Editing a minibinder against adenosine-3'(2'),5'-bisphosphate nucleotidase

The binder covered an exposed strand of adenosine-3'(2'),5'-bisphosphate nucleotidase, the largely hydrophobic sheet face beside it, and some nearby helices and loops. It was a 71-residue minibinder whose second strand paired with that target strand, while its second helix lay across the sheet. All structures and binding outcomes here were computed, and none came from measurement.

Target sequence: MPVLGVVYAPVQNILYSAANKQAWKETCGQRLPIKVSRAEPPVIVISRSHQDDELKEYLSQLGEHQTVAVGSSLKFCLVAEGKAQLYPRFGPTHTWDTAAGHAIAIAAGAHVTDWKGVTLDYSPRESLINPGFRVSIF

Starting binder: LREFIRQVLELDPNVYVHPSFDKDGVFSAGLVRDPGAPPKSKEENAELLEKLIKLAKKTARKEQKLYEKLQ

Predicted starting complex, target first:
Amino acid sequence: MPVLGVVYAPVQNILYSAANKQAWKETCGQRLPIKVSRAEPPVIVISRSHQDDELKEYLSQLGEHQTVAVGSSLKFCLVAEGKAQLYPRFGPTHTWDTAAGHAIAIAAGAHVTDWKGVTLDYSPRESLINPGFRVSIF
Amino acid sequence: LREFIRQVLELDPNVYVHPSFDKDGVFSAGLVRDPGAPPKSKEENAELLEKLIKLAKKTARKEQKLYEKLQ
Repeated sequence: MPVLGVVYAPVQNILYSAANKQAWKETCGQRLPIKVSRAEPPVIVISRSHQDDELKEYLSQLGEHQTVAVGSSLKFCLVAEGKAQLYPRFGPTHTWDTAAGHAIAIAAGAHVTDWKGVTLDYSPRESLINPGFRVSIF
Repeated sequence: LREFIRQVLELDPNVYVHPSFDKDGVFSAGLVRDPGAPPKSKEENAELLEKLIKLAKKTARKEQKLYEKLQ
């Protein structure tokens, strides 16, 4: 399980960080604590570049919701700061795509699991490919 | 990213470093502690995070400049 994380978007001048079960967002030199938040309807954050049929099917079966498409690890951070409540991912990722966002999300009070309810594995191994996963406040 | 990993390991040799710099210009690094390593205090983790943030900003700007030159 990741214990520290940093996600830095220099173009947007935004930095997210996590340690000691606490998450922060830094903008314009000001760092503030962040945590998950509910919303009605919930906002589902999805990948801008990886929207497959499995994702479309999943979304079609949910109740009322809004979606936002974002690239990169920022999807974890949107859940962590309460701007989204669910990030479903069906396609593959590598551990370096998820470790930082995972740390930030869980520090903010989100849950990160694969579709079997098991946390992602970051142990040294031959293949560093993750299964599909969800980041949720639920 | 090799230099970033090396510098993080100088700060804490008992972590696994998962860094990334993607096409959107987003830099990320997640640290996973070696389960065999002794735990760190909250103060030690806070110090490591501050150093990690400084390294991440420095590395991201360096990687951004390199990316622009290769375009």

Each design was built on and compared with the working design, meaning the best so far.

The complex between the target and the K57R variant was predicted to be about as tight as the starting one. Binder Lys57, on the second helix, lay against target Tyr8 and Leu15 and formed a salt bridge with target Glu26. Arginine did the same and added a hydrogen bond to Tyr8, to no evident benefit, so the starting binder stayed.

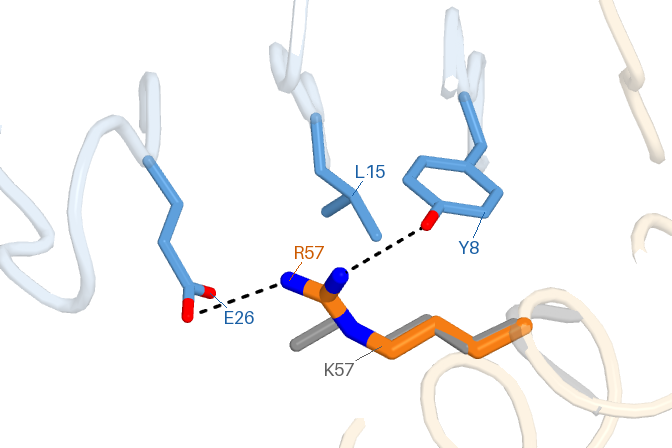
K57R beside target Tyr8, Leu15 and Glu26, with the old side chain gray, the new one orange and target residues blue. These views use one predicted model apiece and draw its polar contacts as dashes; only those that persist from model to model count as bonds in the text.

When the binder took on K42D+A56S+K57R, its predicted engagement with the target was enhanced. Along the binder helix, Asp42 kept the backbone hydrogen bond to target Asn20, Arg57 kept the salt bridge, and Ser56 settled against target Val6, which alanine had only grazed. Binder Arg33 and Leu49 also gained contacts with target Val3 and Leu4, respectively. Serine may have filled a small gap, but its effect was not isolated. This became the working design.

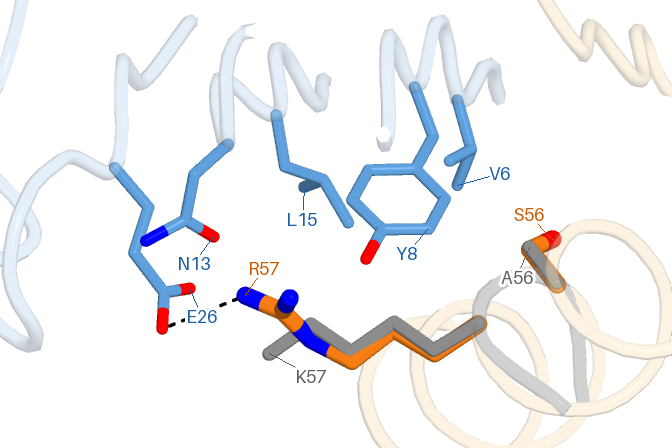
A56S+K57R with target Val6, Tyr8, Asn13, Leu15 and Glu26.

The complex formed by the target and the binder bearing A29Y was modelled as far looser than with the working design. This pairing-strand position kept its backbone hydrogen bond to target Val6, and the new ring pressed against that residue. Binder Leu52 shifted from target Val6 to Leu4, suggesting that tyrosine crowded the space between the binder's strand and helix.

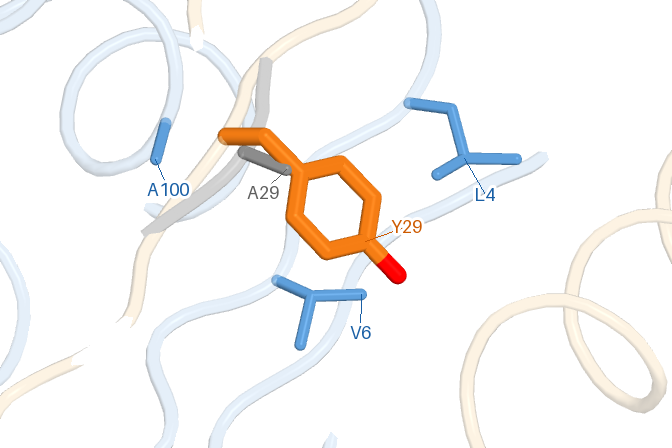
A29Y with target Leu4, Val6 and Ala100.

L31I+R33W+A60I in the binder was expected to lower affinity sharply. On the pairing strand, Ile31 kept the backbone bonds to target Val3 and Leu4, and Trp33 touched both where arginine had touched only Val3. On the helix, Ile60 reached target Pro10 as well as Tyr8. However, binder Leu49 lost target Leu4 and binder Ser56 lost target Val6, so the combined changes may have unseated the helix.

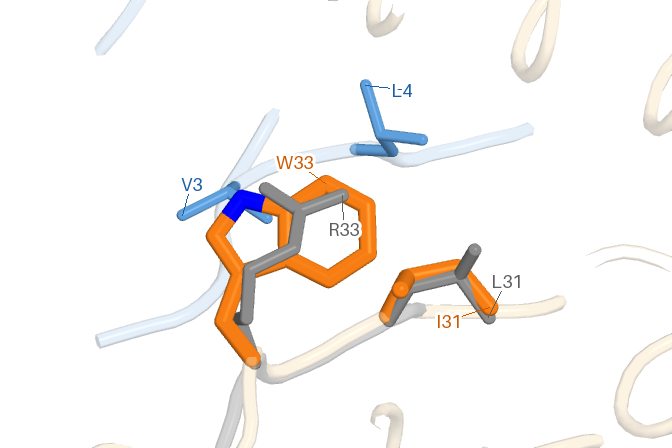
L31I+R33W with target Val3 and Leu4.

The Y16F variant was predicted to bind the target about as tightly as the working design. Either ring on the binder's first strand rested against target Pro124, so the hydroxyl appeared dispensable. Tyrosine stayed.

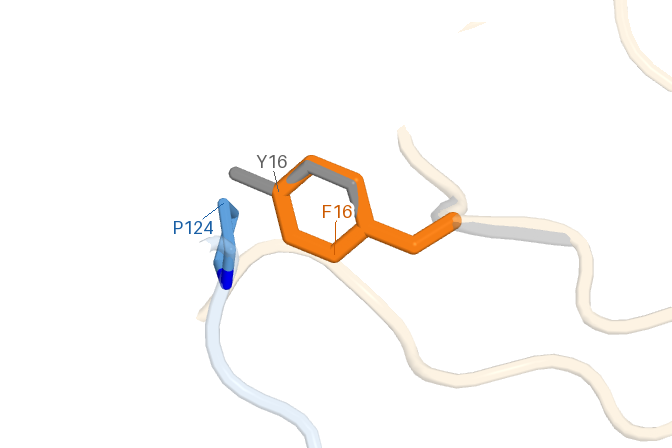
Y16F with target Pro124.

With N14D, the binder's modelled engagement was preserved. This loop position made no lasting target contact as either an amide or an acid, and the edit was not kept.

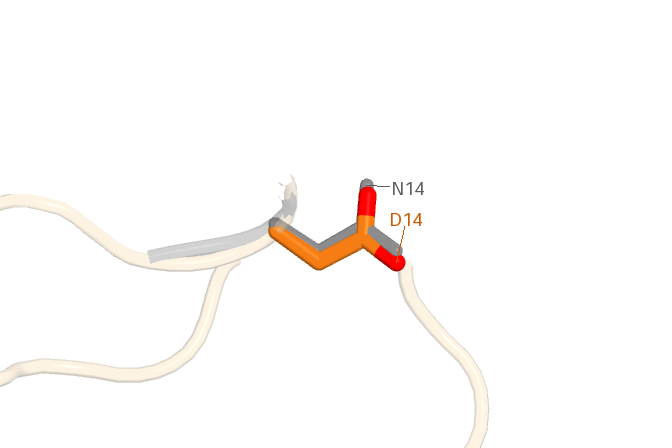
N14D, with no target residue close enough to be drawn.

The complex with the binder bearing A60G was predicted to be tighter than with the working design. Binder Ala60 had leaned on target Tyr8, whereas glycine hardly reached it. Meanwhile binder Arg61 closed against target Tyr8, binder Gln64 met target Pro10, and binder Asp24 gained a hydrogen bond to the backbone of target Ser72. Glycine usually destabilizes a helix, but here losing the methyl may have let the helix sit closer. A60G was carried forward.

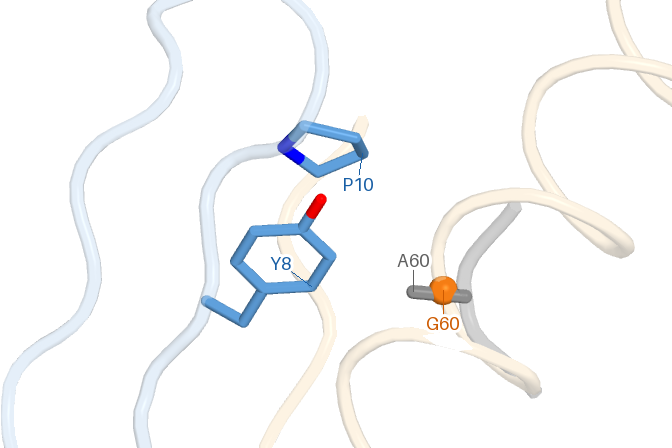
A60G with target Tyr8 and Pro10.

D24E+L31F+D42E was expected to lower affinity for the target. Binder Glu24, in a loop, kept the salt bridge to target Arg48 and touched target Gly71 and Ser72, but lost the hydrogen bond to Ser72. Binder Phe31 added contact with target Gly5, and binder Glu42 behaved like aspartate. On the helix, Leu49 and Leu52 lost target Leu4 and Val6, respectively. The lost bond or crowding by the ring could be responsible, but the edits were not separated.

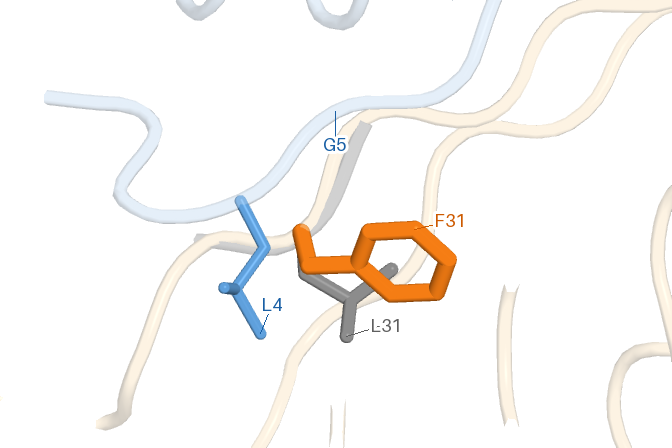
L31F with target Leu4 and Gly5.

The complex with the D22S variant was computed to be about as tight as the working design's. Aspartate on the first strand only skimmed target Ser72 and Ser73, and serine skimmed Ser72, so there was probably little to lose. Aspartate stayed.

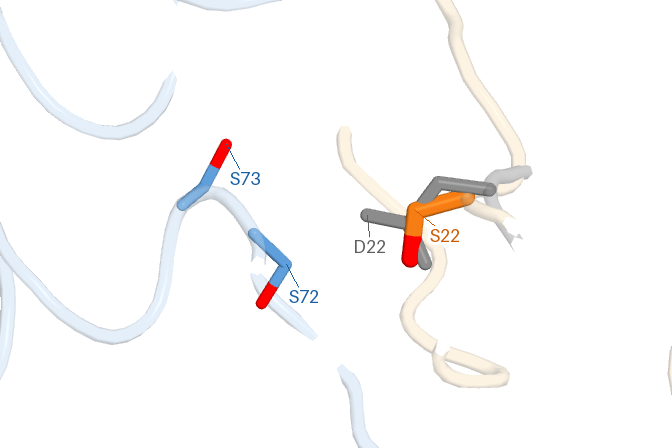
D22S with target Ser72 and Ser73.

When the binder took on S28Q, its predicted engagement was preserved. Like serine, glutamine on the pairing strand touched target Val7, but it also reached target Asp97 and hydrogen bonded to target Ser73. Binder Ser20 and Asp22 gained hydrogen bonds too. These may only have repaid the cost of taking polar groups out of water, and the edit was left behind.

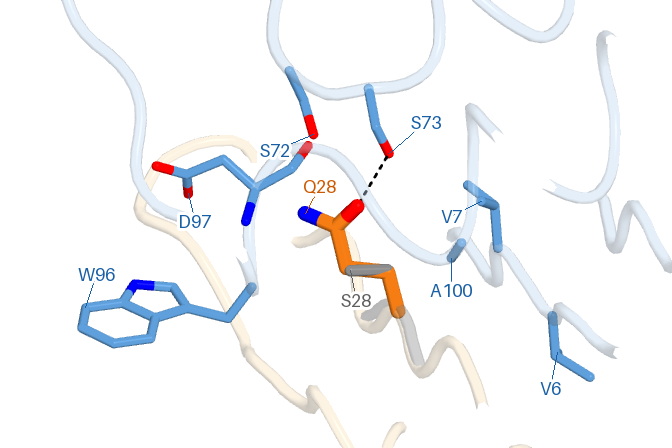
S28Q with target Val7, Ser73, Trp96, Asp97 and their neighbours.

The complex with the binder bearing G25W was modelled as far looser. Binder Gly25, at the start of the pairing strand, had sat just off target Tyr8, Ala9 and Pro10, while tryptophan lay against target Val11. The contacts alone did not explain the drop, though the backbone here may need glycine's flexibility or small size.

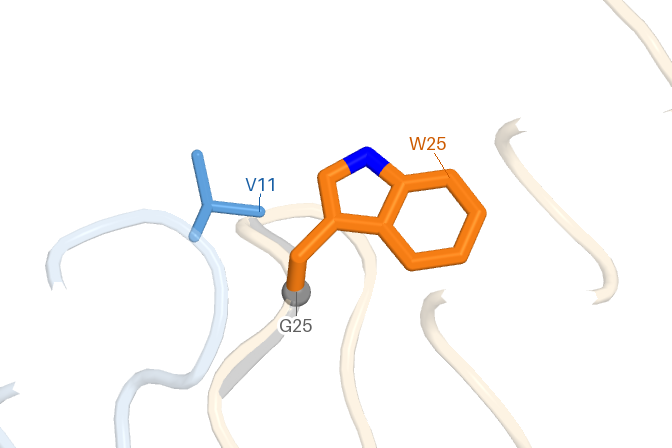
G25W with target Val11.

G25A+L52Y+R57M was expected to lower affinity greatly. Binder Ala25 made only glancing contacts, and binder Tyr52 met target Val6 as leucine had. Binder Met57 still covered target Tyr8 and Leu15 but, being uncharged, lost the salt bridge to target Glu26. Binder His18 also lost its close fit against target Thr95. The missing charge, the larger ring or the replaced glycine could each have contributed.

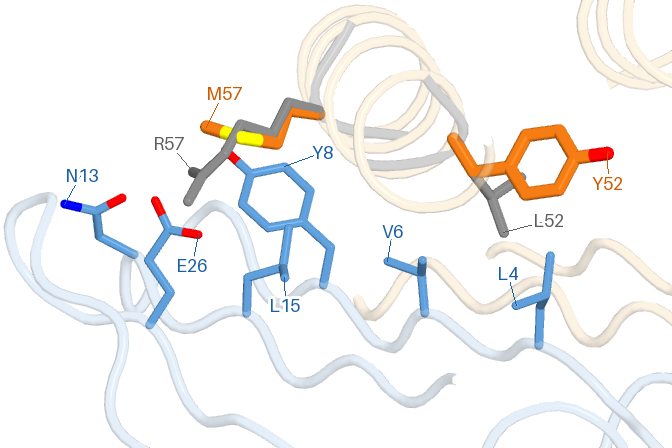
L52Y+R57M with target Val6, Tyr8, Leu15, Glu26 and their neighbours.

The D34K variant was predicted to bind more tightly than the working design. Neither side chain in this binder loop held a steady target contact, and neighbouring Arg33 lost its contact with target Val3, so the contacts did not account for the gain. A longer-range effect of reversing the charge is one possibility. D34K joined the working design.

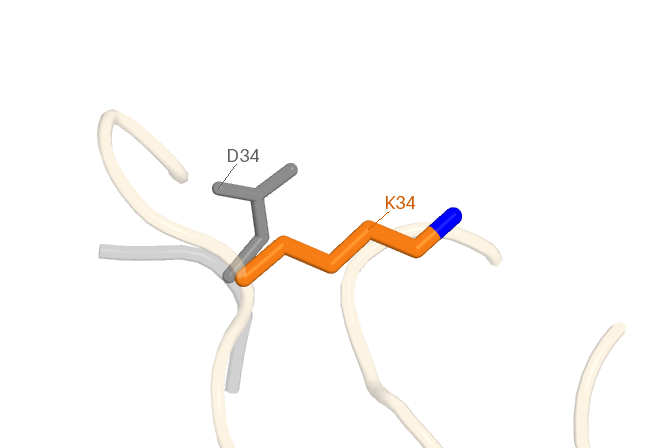
D34K, with no target residue near enough to be drawn.

With P19A, the binder's modelled engagement was preserved. Both residues only brushed target Trp96 from the first strand. Binder His18 and Ser20 gained hydrogen bonds to the target backbone while binder Ser28 lost target Val7, perhaps an even trade. Proline stayed.

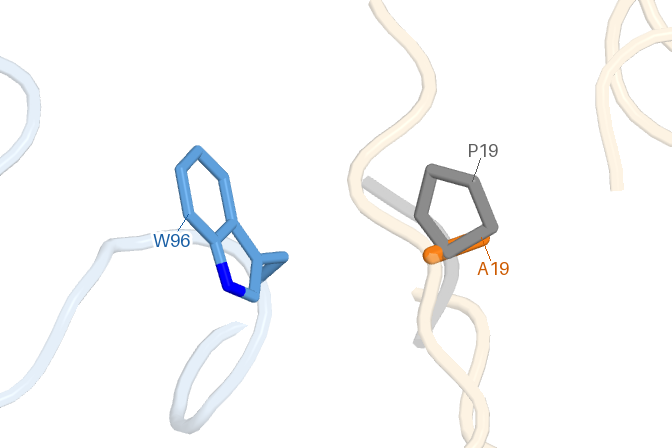
P19A with target Trp96.

The complex with the binder bearing R57K was predicted to be about as tight as with the working design. Lysine kept the contacts with target Tyr8 and Leu15 and the salt bridge to target Glu26, suggesting that either long, positive side chain served. Arginine stayed.

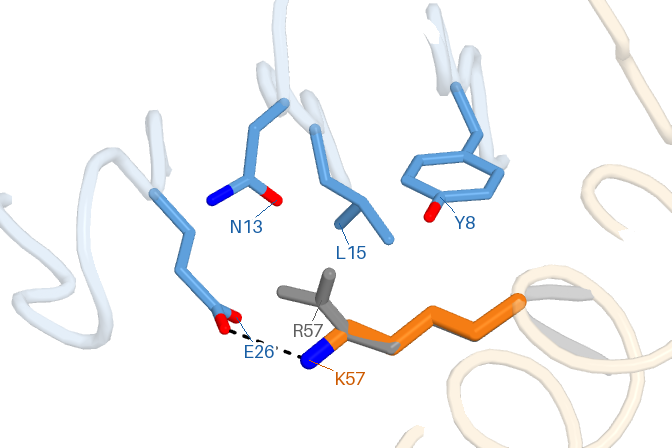
R57K with target Tyr8, Asn13, Leu15 and Glu26.

Y16E was expected to leave affinity essentially intact. Glutamate gave up most of the ring's contact with target Pro124, and binder Leu49 lost target Trp24. The ring therefore seemed to contribute little, and the working design was unchanged.

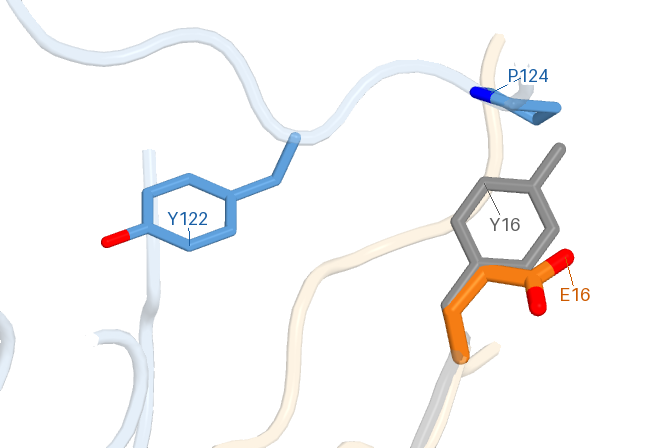
Y16E with target Tyr122 and Pro124.

The best design overall carried D34K+K42D+A56S+K57R+A60G. It was predicted to bind far better than the starting binder, with a confidently modelled interface.

Final binder: LREFIRQVLELDPNVYVHPSFDKDGVFSAGLVRKPGAPPKSDEENAELLEKLIKLSRKTGRKEQKLYEKLQ

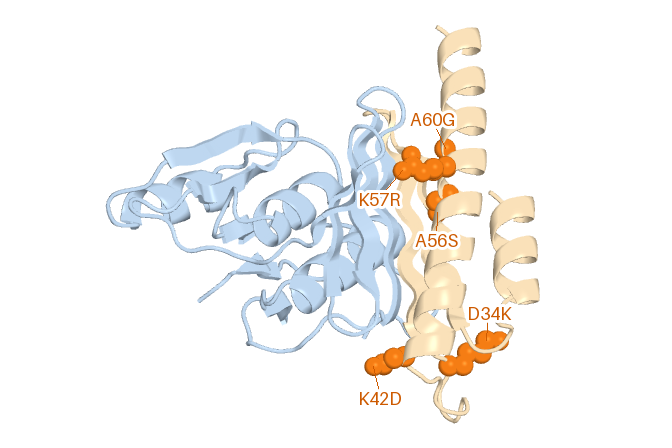
The whole final complex, with the target pale blue, the binder pale orange and side chains that differ from the start as orange spheres.

For this target, the predictions favored backbone pairing from binder Phe27, Ala29 and Leu31 to target Tyr8, Val6, Leu4 and Val3, with aliphatic binder residues Leu48, Leu49, Leu52 and Ile53 covering the sheet. Binder His18 sat among target Thr95, Trp96 and Tyr122, and binder Glu50 paired with target Arg31, though neither was edited. The favored helix had a long, positive side chain at 57 facing target Glu26, a small residue at 56 and glycine at 60. Lysine was preferred to aspartate at binder position 34, while positions 14, 16, 19, 22 and 28 tolerated the edits tried.

The predictions argued against large aromatics in place of binder Gly25 or Ala29 and, less certainly because those edits came in groups, against replacing binder Leu31 or Leu52. They favored keeping the strand and helix closely seated over adding bulk for extra contacts.